# Designing a minibinder against phosphoglycerate mutase

The target was phosphoglycerate mutase (2,3-diphosphoglycerate-dependent) from Bacillota.

Target sequence: MEIYIIRHGKTDWNNDRLLQGGTDIELNQDGIDLAVKTGEGLKDVDFDVVYSSPLKRAYKTAELIVGDRDIPIITDDRLREISFGSREGEPSMALKDDPTDPFYFFFHAPEKYDPLDGESFQSVMERTSSFLKEVVEPKENEYKRIMIVGHGAMNKGLQCHMLGHGVKDYWKGDLQHNCAFNIYELKDSKYTLLENNKTFFEK

Starting binder sequence: SEDDFVEYTDEDWEEIFGGYSADELLATLLIMIARMISRVENAPAENRDLVARKEMRYILSFILFMLRKIRRNQ

Predicted starting complex, target first:
Amino acid sequence: MEIYIIRHGKTDWNNDRLLQGGTDIELNQDGIDLAVKTGEGLKDVDFDVVYSSPLKRAYKTAELIVGDRDIPIITDDRLREISFGSREGEPSMALKDDPTDPFYFFFHAPEKYDPLDGESFQSVMERTSSFLKEVVEPKENEYKRIMIVGHGAMNKGLQCHMLGHGVKDYWKGDLQHNCAFNIYELKDSKYTLLENNKTFFEK
Amino acid sequence: SEDDFVEYTDEDWEEIFGGYSADELLATLLIMIARMISRVENAPAENRDLVARKEMRYILSFILFMLRKIRRNQ
Repeated sequence: MEIYIIRHGKTDWNNDRLLQGGTDIELNQDGIDLAVKTGEGLKDVDFDVVYSSPLKRAYKTAELIVGDRDIPIITDDRLREISFGSREGEPSMALKDDPTDPFYFFFHAPEKYDPLDGESFQSVMERTSSFLKEVVEPKENEYKRIMIVGHGAMNKGLQCHMLGHGVKDYWKGDLQHNCAFNIYELKDSKYTLLENNKTFFEK
Repeated sequence: SEDDFVEYTDEDWEEIFGGYSADELLATLLIMIARMISRVENAPAENRDLVARKEMRYILSFILFMLRKIRRNQ
């Protein structure tokens, strides 16, 4: 089974570099346009099912990619982004480089990150592992190709399960660009990464 | 959760701030306190105690590091 994992299109909070987790921000026009172009680039790629985060920015990305095709889109709450709690909307770039703030550890040392009233990396890893074990893995020999539409931190949670990473290695590899795909093969109960940050929107 | 407090060690602080002067460490502490106050004030009422306790533990671990570092340099 091939597994296409995409990060949702752009939002205004992405452009403003704000912490965007459980807050249900919609795609901006650039995000819509990029998702439409991605769907056009995938027109000859068949999917058995699309699984999506229920958050609007992810679900809308899934809808725009599927377009008029008869492909079911199924939401799952386990695919939501990491929650930042009361820190939602704070400027992420200033906080990531500021060692006076607990958010400094979010990228630098995820095992030392304190989410305050938000969600821990361990919580994301548990629910994404649960999704893969309960929804995806039982379908290994039934589906040939699936899509998962998610988020930057949540998609790394999926990677932790698929590649056997602990919390210390949560961010291992490249950060995923909006509307870029990480593509895995699931065969004989083993995951293999095939493509990293692959895009289907052209030029 | 309330039970998932992160523990910060002197080694964690030394890695980040080991090259800081006493004046720079004091400035850092004042920034941490100002941010704690702002974050607690802006948190939803149901979360204020949790946020305050976590911020206080973060700052307290840094204060202990500062005090131990200053004592060693005497």

Every structure and outcome here was predicted by computer, and none was checked by experiment.

(1) The predicted binding outcome for Tyr8Trp, compared with the starting binder, was a wash. In the binder's N-terminal loop, Tyr8 rested against target Phe105 and Lys112 and hydrogen-bonded to the latter's backbone. Tryptophan did the same and also reached target Asp114, suggesting that either aromatic ring suited this spot. The starting binder remained the parent sequence.

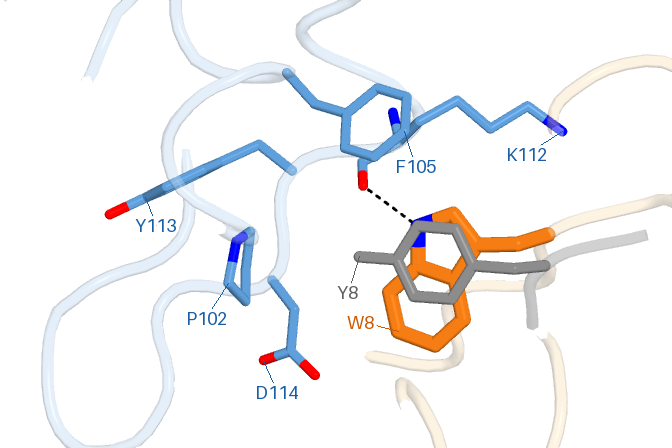
Tyr8Trp, with the old side chain in gray, the new one in orange, and target residues including Phe105, Lys112 and Asp114 in blue. Each close-up shows one of several predicted models, with close polar atoms joined by dashes; a bond that most other predictions lack is treated as absent in the text.

(2) Val6Glu + Ile16Phe + Glu55Ile underperformed the parent sequence in predicted binding. Loop residue 6 left target Lys112 and Asp114, forming a salt bridge with Lys168 and a backbone hydrogen bond with the like-charged Glu111. In helix 1, Phe16 lacked isoleucine's contact with target Phe105, while Ile55 in helix 3 still met target Leu116. The rearranged loop may have hurt, though no change was isolated.

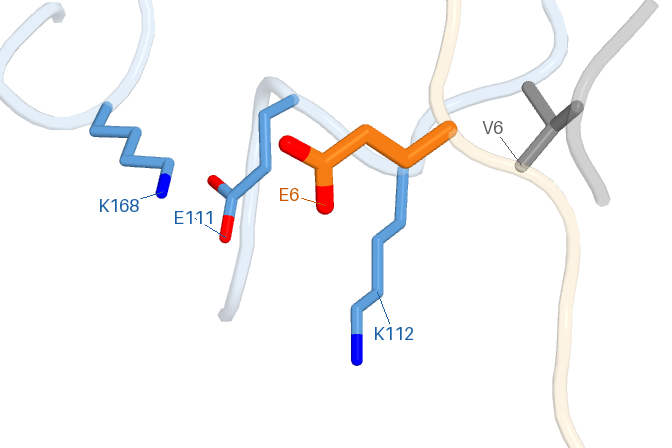
Val6Glu near target Glu111, Lys112 and Lys168, with the old binder laid onto the new pose.

(3) In the Val51Lys + Glu55Asp + Tyr58Phe mutant, modelled recognition of the target was far poorer. All three changes lay in helix 3. Lys51 gained a salt bridge to target Asp117, but the shorter Asp55 only grazed target Leu116, and Phe58 gave up target Pro99 and Phe105 for Thr100. The new ion pair apparently could not offset the combined cost.

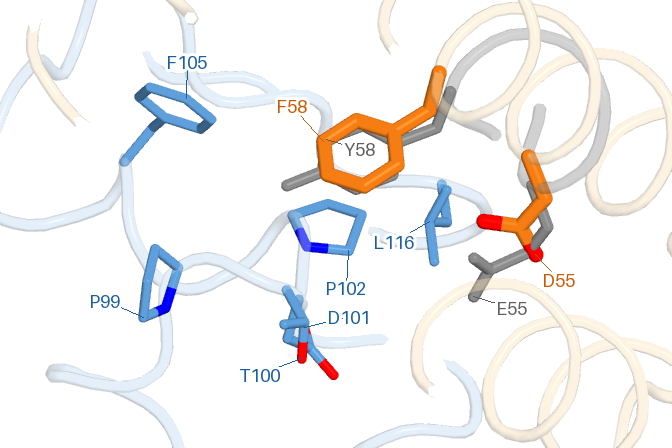
Tyr58Phe and Glu55Asp with target Pro99, Thr100, Pro102, Phe105 and Leu116.

(4) Arg35Tyr + Pro44Thr + Val51Tyr amounted to a downgrade in predicted binding. In helix 2, Arg35 had formed a salt bridge with target Asp98 and a hydrogen bond with Thr100, and tyrosine made neither. Loop residue Thr44 added a backbone hydrogen bond to target Ser86, and Tyr51 kept valine's partners, leaving the lost positive charge as a plausible cause.

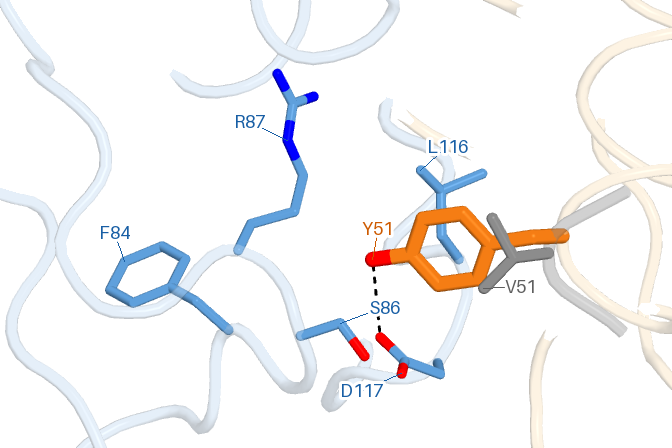
Val51Tyr with target Ser86, Arg87, Leu116 and Asp117.

(5) Val6Gly was evaluated for its effect on binding, and the computed call was unfavorable. Valine had nestled against target Lys112 and Asp114, whereas glycine hardly reached the surface. Removing the side chain probably both sacrificed that packing and made the binder's loop floppier.

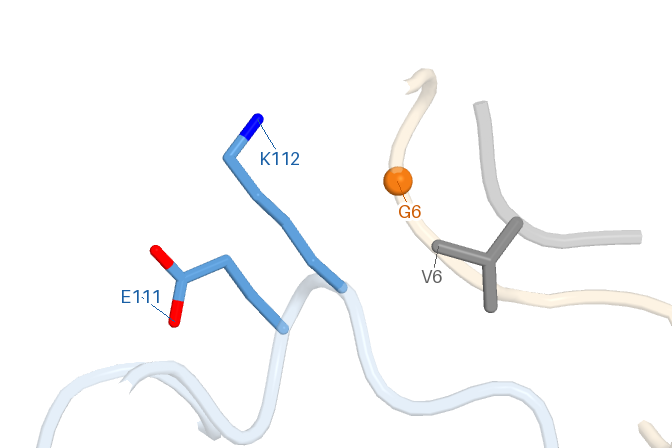
Val6Gly near target Glu111 and Lys112, with the old binder laid onto the new pose.

(6) Against the parent sequence, Met32Ile + Asn47Asp + Leu50Phe came out as a large loss in predicted binding. Asn47 in helix 3 had hydrogen-bonded to target Asp117, and aspartate replaced that bond with two neighboring negative charges. Repulsion was a likely contributor, although the other changes could not be cleared: Ile32 still met target Thr100, and Phe50 stayed at the fringe of the interface.

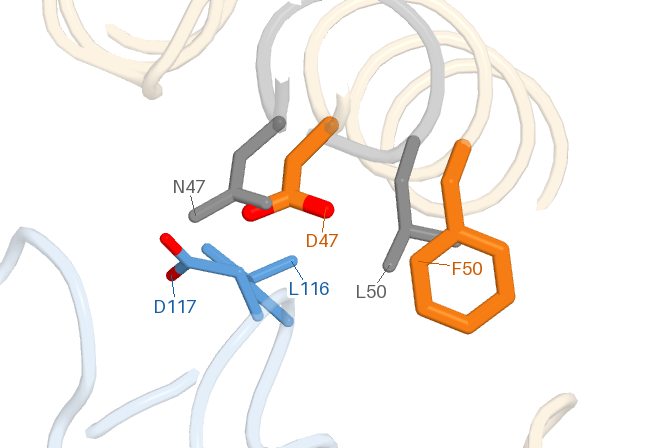
Asn47Asp and Leu50Phe beside target Leu116 and Asp117.

(7) Met32His fell short of the parent sequence in modelled binding. From helix 2, histidine kept methionine's contact with target Thr100 and added a hydrogen bond to its backbone. Elsewhere, binder Arg39 gained target Pro102, and binder Tyr58 lost target Phe105. These contacts did not clearly explain the decline.

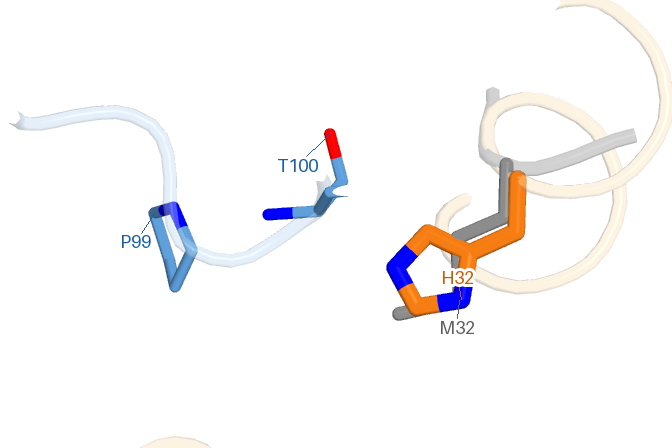
Met32His beside target Pro99 and Thr100.

(8) With Glu7Asp + Tyr8Glu + Asp12Gln, predicted recognition of the target was much poorer. The mutant could not be placed reliably, so its contacts were unknown. All three original residues had engaged target Lys112, and removing an aromatic ring and a salt bridge together may have dismantled that anchor.

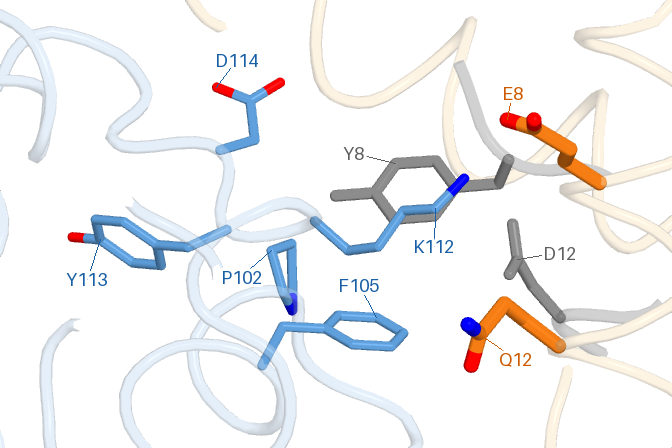
Tyr8Glu and Asp12Gln laid onto the earlier design's pose, near target Phe105, Lys112 and Asp114.

(9) Arg35Lys was an upgrade to predicted binding. Lysine preserved both the salt bridge to target Asp98 and the hydrogen bond to Thr100, while binder Tyr58 lost its contact with target Phe105. The smaller charged group may have fitted better, but no new contact accounted for the gain. This mutant became the parent sequence.

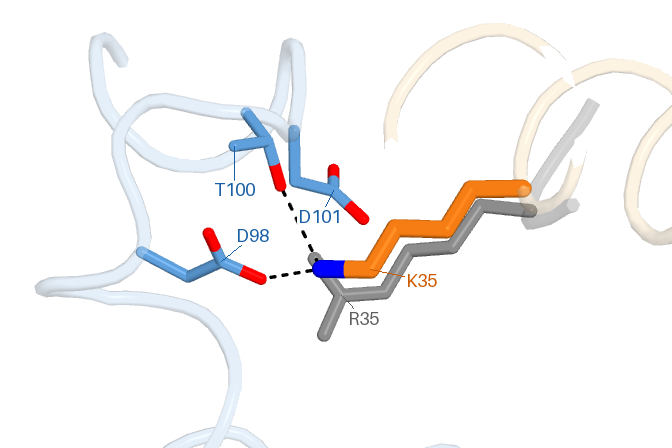
Arg35Lys with target Asp98, Thr100 and Asp101.

(10) For Lys35Tyr + Glu55Lys + Tyr58Arg, the call on computed binding was strongly unfavorable. No dependable arrangement of the complex emerged. The changes removed the charge that had paired with target Asp98 and put two positive side chains where the binder had met target Pro102 and Leu116, plausibly a poor match for those nonpolar residues.

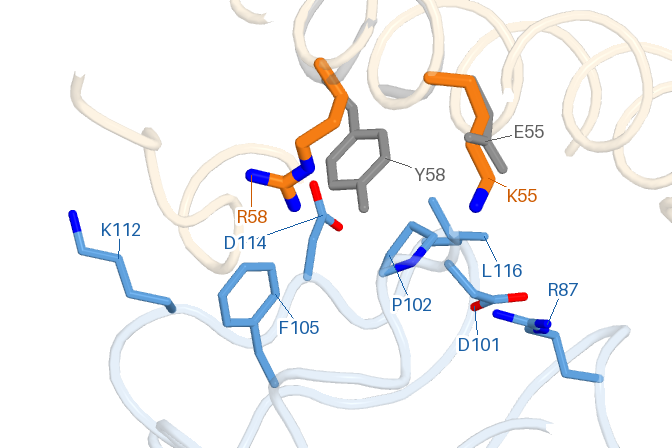
Tyr58Arg and Glu55Lys laid onto the earlier design's pose, near target Pro102, Phe105 and Leu116.

(11) The predicted binding outcome for Asp12Ser was a heavy loss. In helix 1, aspartate had lain against target Lys112 and formed a salt bridge with it. Serine offered only a hydrogen bond, and binder Glu7 lost its backbone bond to the same lysine. A neutral polar group seemed no substitute for the charge.

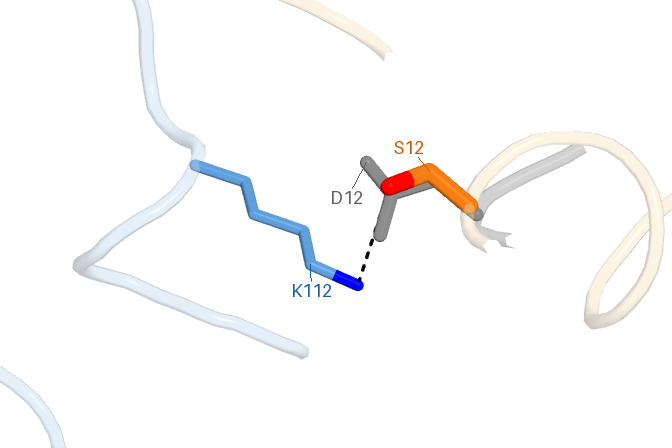
Asp12Ser beside target Lys112.

(12) Thr28Ala + Arg39Phe + Asn42Lys outperformed the parent sequence in predicted binding. Along helix 2, Arg39 had paired with target Asp101 but sat near the positive Arg87. Phenylalanine removed that repulsion and lay against target Arg87, Pro102 and Leu116, while binder Lys35 took over the Asp101 salt bridge. Lys42 added a bridge to target Glu90, and Ala28 remained peripheral. Better charge matching and packing may both have helped, and all three changes were carried forward.

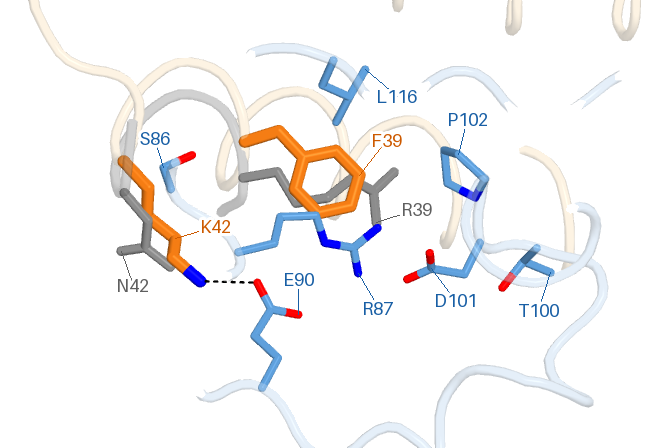
Arg39Phe and Asn42Lys with target Arg87, Glu90, Asp101, Pro102 and Leu116.

(13) In the Ile31Arg mutant, modelled recognition of the target was intact but no better. Arginine leaned on target Thr100 from helix 2, as isoleucine had, and its charge found no steady partner. The parent sequence stayed as it was.

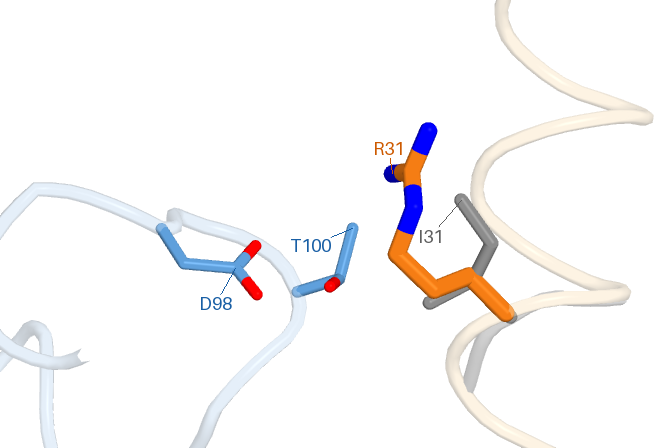
Ile31Arg near target Asp98 and Thr100.

(14) Glu7Lys + Asn47Lys + Leu64Ala counted as neutral for predicted binding. Binder residue 7 held target Lys112 through its backbone, which probably explained why reversing its charge was tolerated. Lys47 added a hydrogen bond to the backbone of target Asp117, and binder residue 64 had no lasting target contact before or after. The set was not adopted.

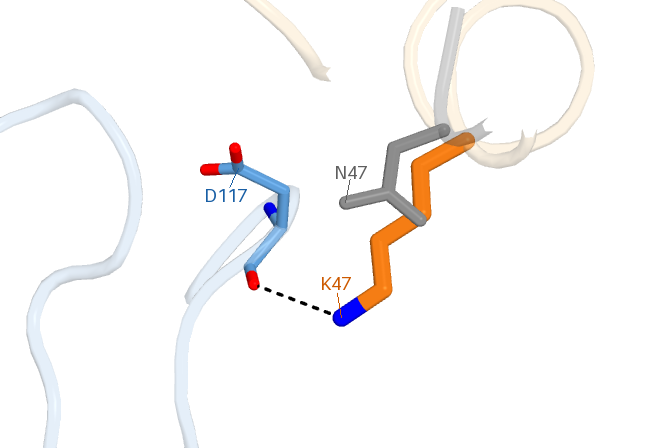
Asn47Lys beside target Asp117.

(15) The computed verdict on binding for Glu55Pro was unfavorable. Proline still touched target Leu116, but other contacts shifted: binder Lys35, Phe39 and Asn47 lost their packing against target Thr100, Pro102 and Asp117, respectively. Proline lacks the backbone hydrogen that holds a helix together, so it may have distorted helix 3.

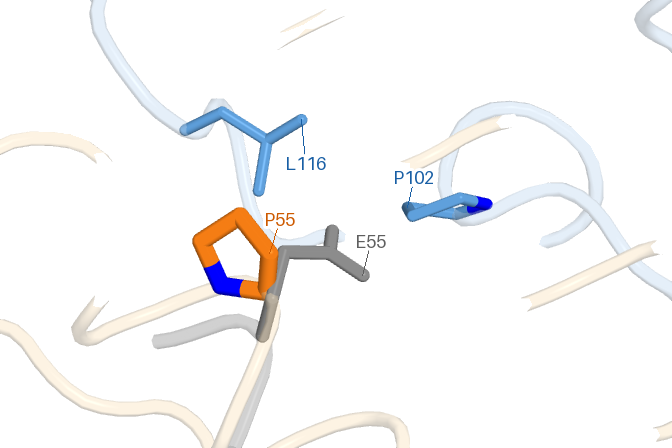
Glu55Pro with target Pro102 and Leu116.

(16) Relative to the parent sequence, Lys42Leu + Val51Ala + Tyr58Lys was a large loss in expected binding. The mutant's position on the target was too uncertain to read. Possible causes included losing the salt bridge to target Glu90, shrinking the side chain against Leu116, and replacing the ring on Pro102 with a charge.

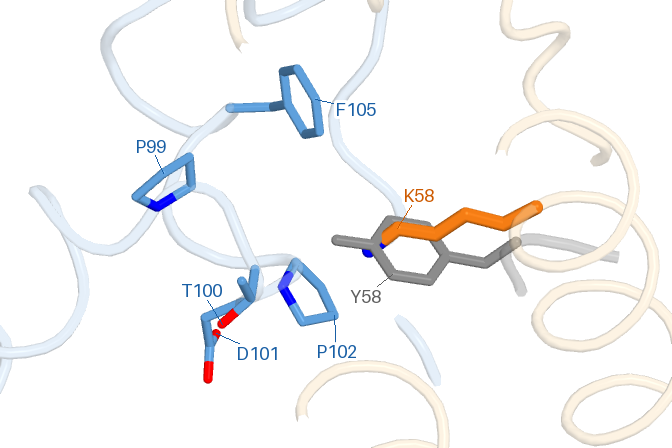
Tyr58Lys near target Pro99, Pro102 and Phe105.

(17) Asp12Trp badly underperformed the parent sequence in predicted binding. Tryptophan lay against target Ala109 and Lys112 but could not form the salt bridge. With both a small polar residue and a large aromatic one faring poorly here, the negative charge looked like the important feature.

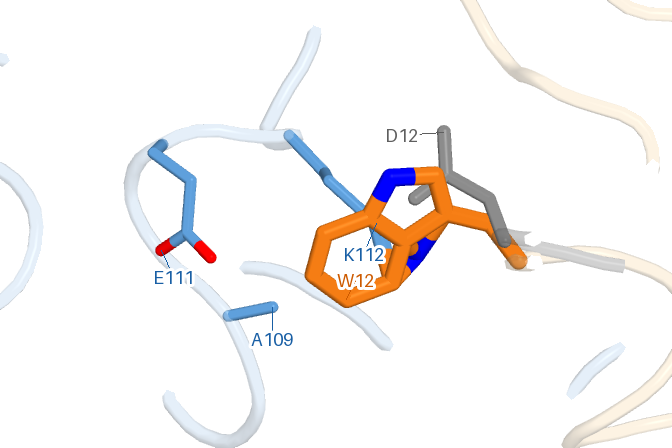
Asp12Trp with target Ala109, Glu111 and Lys112.

(18) In the Ile31Arg + Asn47Lys + Tyr58Phe mutant, predicted recognition of the target was better. This time Arg31 formed a salt bridge with target Asp98 and a hydrogen bond with Thr100. Lys47 bonded to the backbone of target Asp117, and Phe58 touched target Thr100 as well as Pro102. Each change had appeared earlier in a mutant that brought no gain, so the benefit may have depended on context. All three were kept.

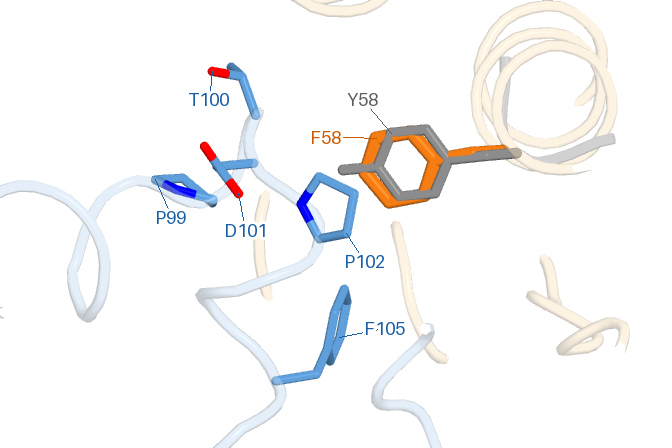
Tyr58Phe with target Pro99, Thr100, Pro102 and Phe105.

Mutant 18 was the best design overall, with a confidently modelled interface and far better predicted binding than the start. It carried Thr28Ala + Ile31Arg + Arg35Lys + Arg39Phe + Asn42Lys + Asn47Lys + Tyr58Phe.

Final binder sequence: SEDDFVEYTDEDWEEIFGGYSADELLAALLRMIAKMISFVEKAPAEKRDLVARKEMRFILSFILFMLRKIRRNQ

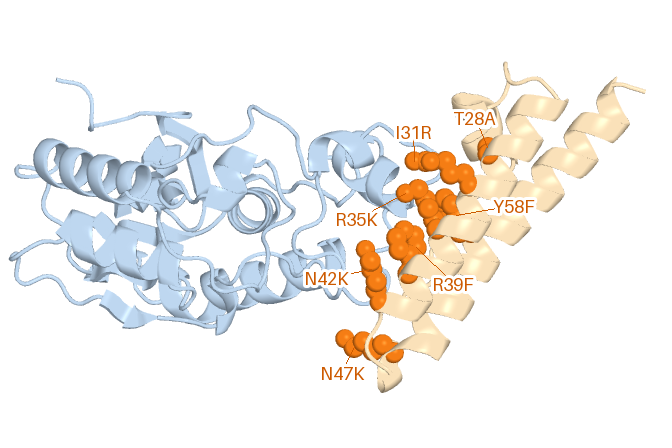
The final complex, with the target in pale blue, the binder in pale orange, and side chains that differ from the start as orange spheres.

The predictions favored a binder that surrounded target Lys112, using an acid at position 12, an aromatic ring at 8, valine at 6 and the backbone of 7. They also favored positive side chains facing the target's acids: binder Arg31 and Lys35 at Asp98, Lys35 again at Asp101, Lys42 at Glu90, Lys47 beside Asp117, and the unchanged Lys54 at Asp114.

Between these charges, the preferred surface was largely nonpolar. Binder Ile16 and Phe17 covered target Pro99, binder Met32 met Thr100, phenylalanines at 39 and 58 shared target Pro102, and binder Val51 lay against Leu116. Several of these preferences rested on grouped changes or on contacts alone, making them less certain than the case for Asp12.

The predictions argued against removing the acid at binder position 12, and against glycine at 6, histidine at 32 or proline at 55. More tentatively, they disfavored losing the positive charge at 35, putting a charge at 58, and placing an acid beside target Glu111 or Asp117.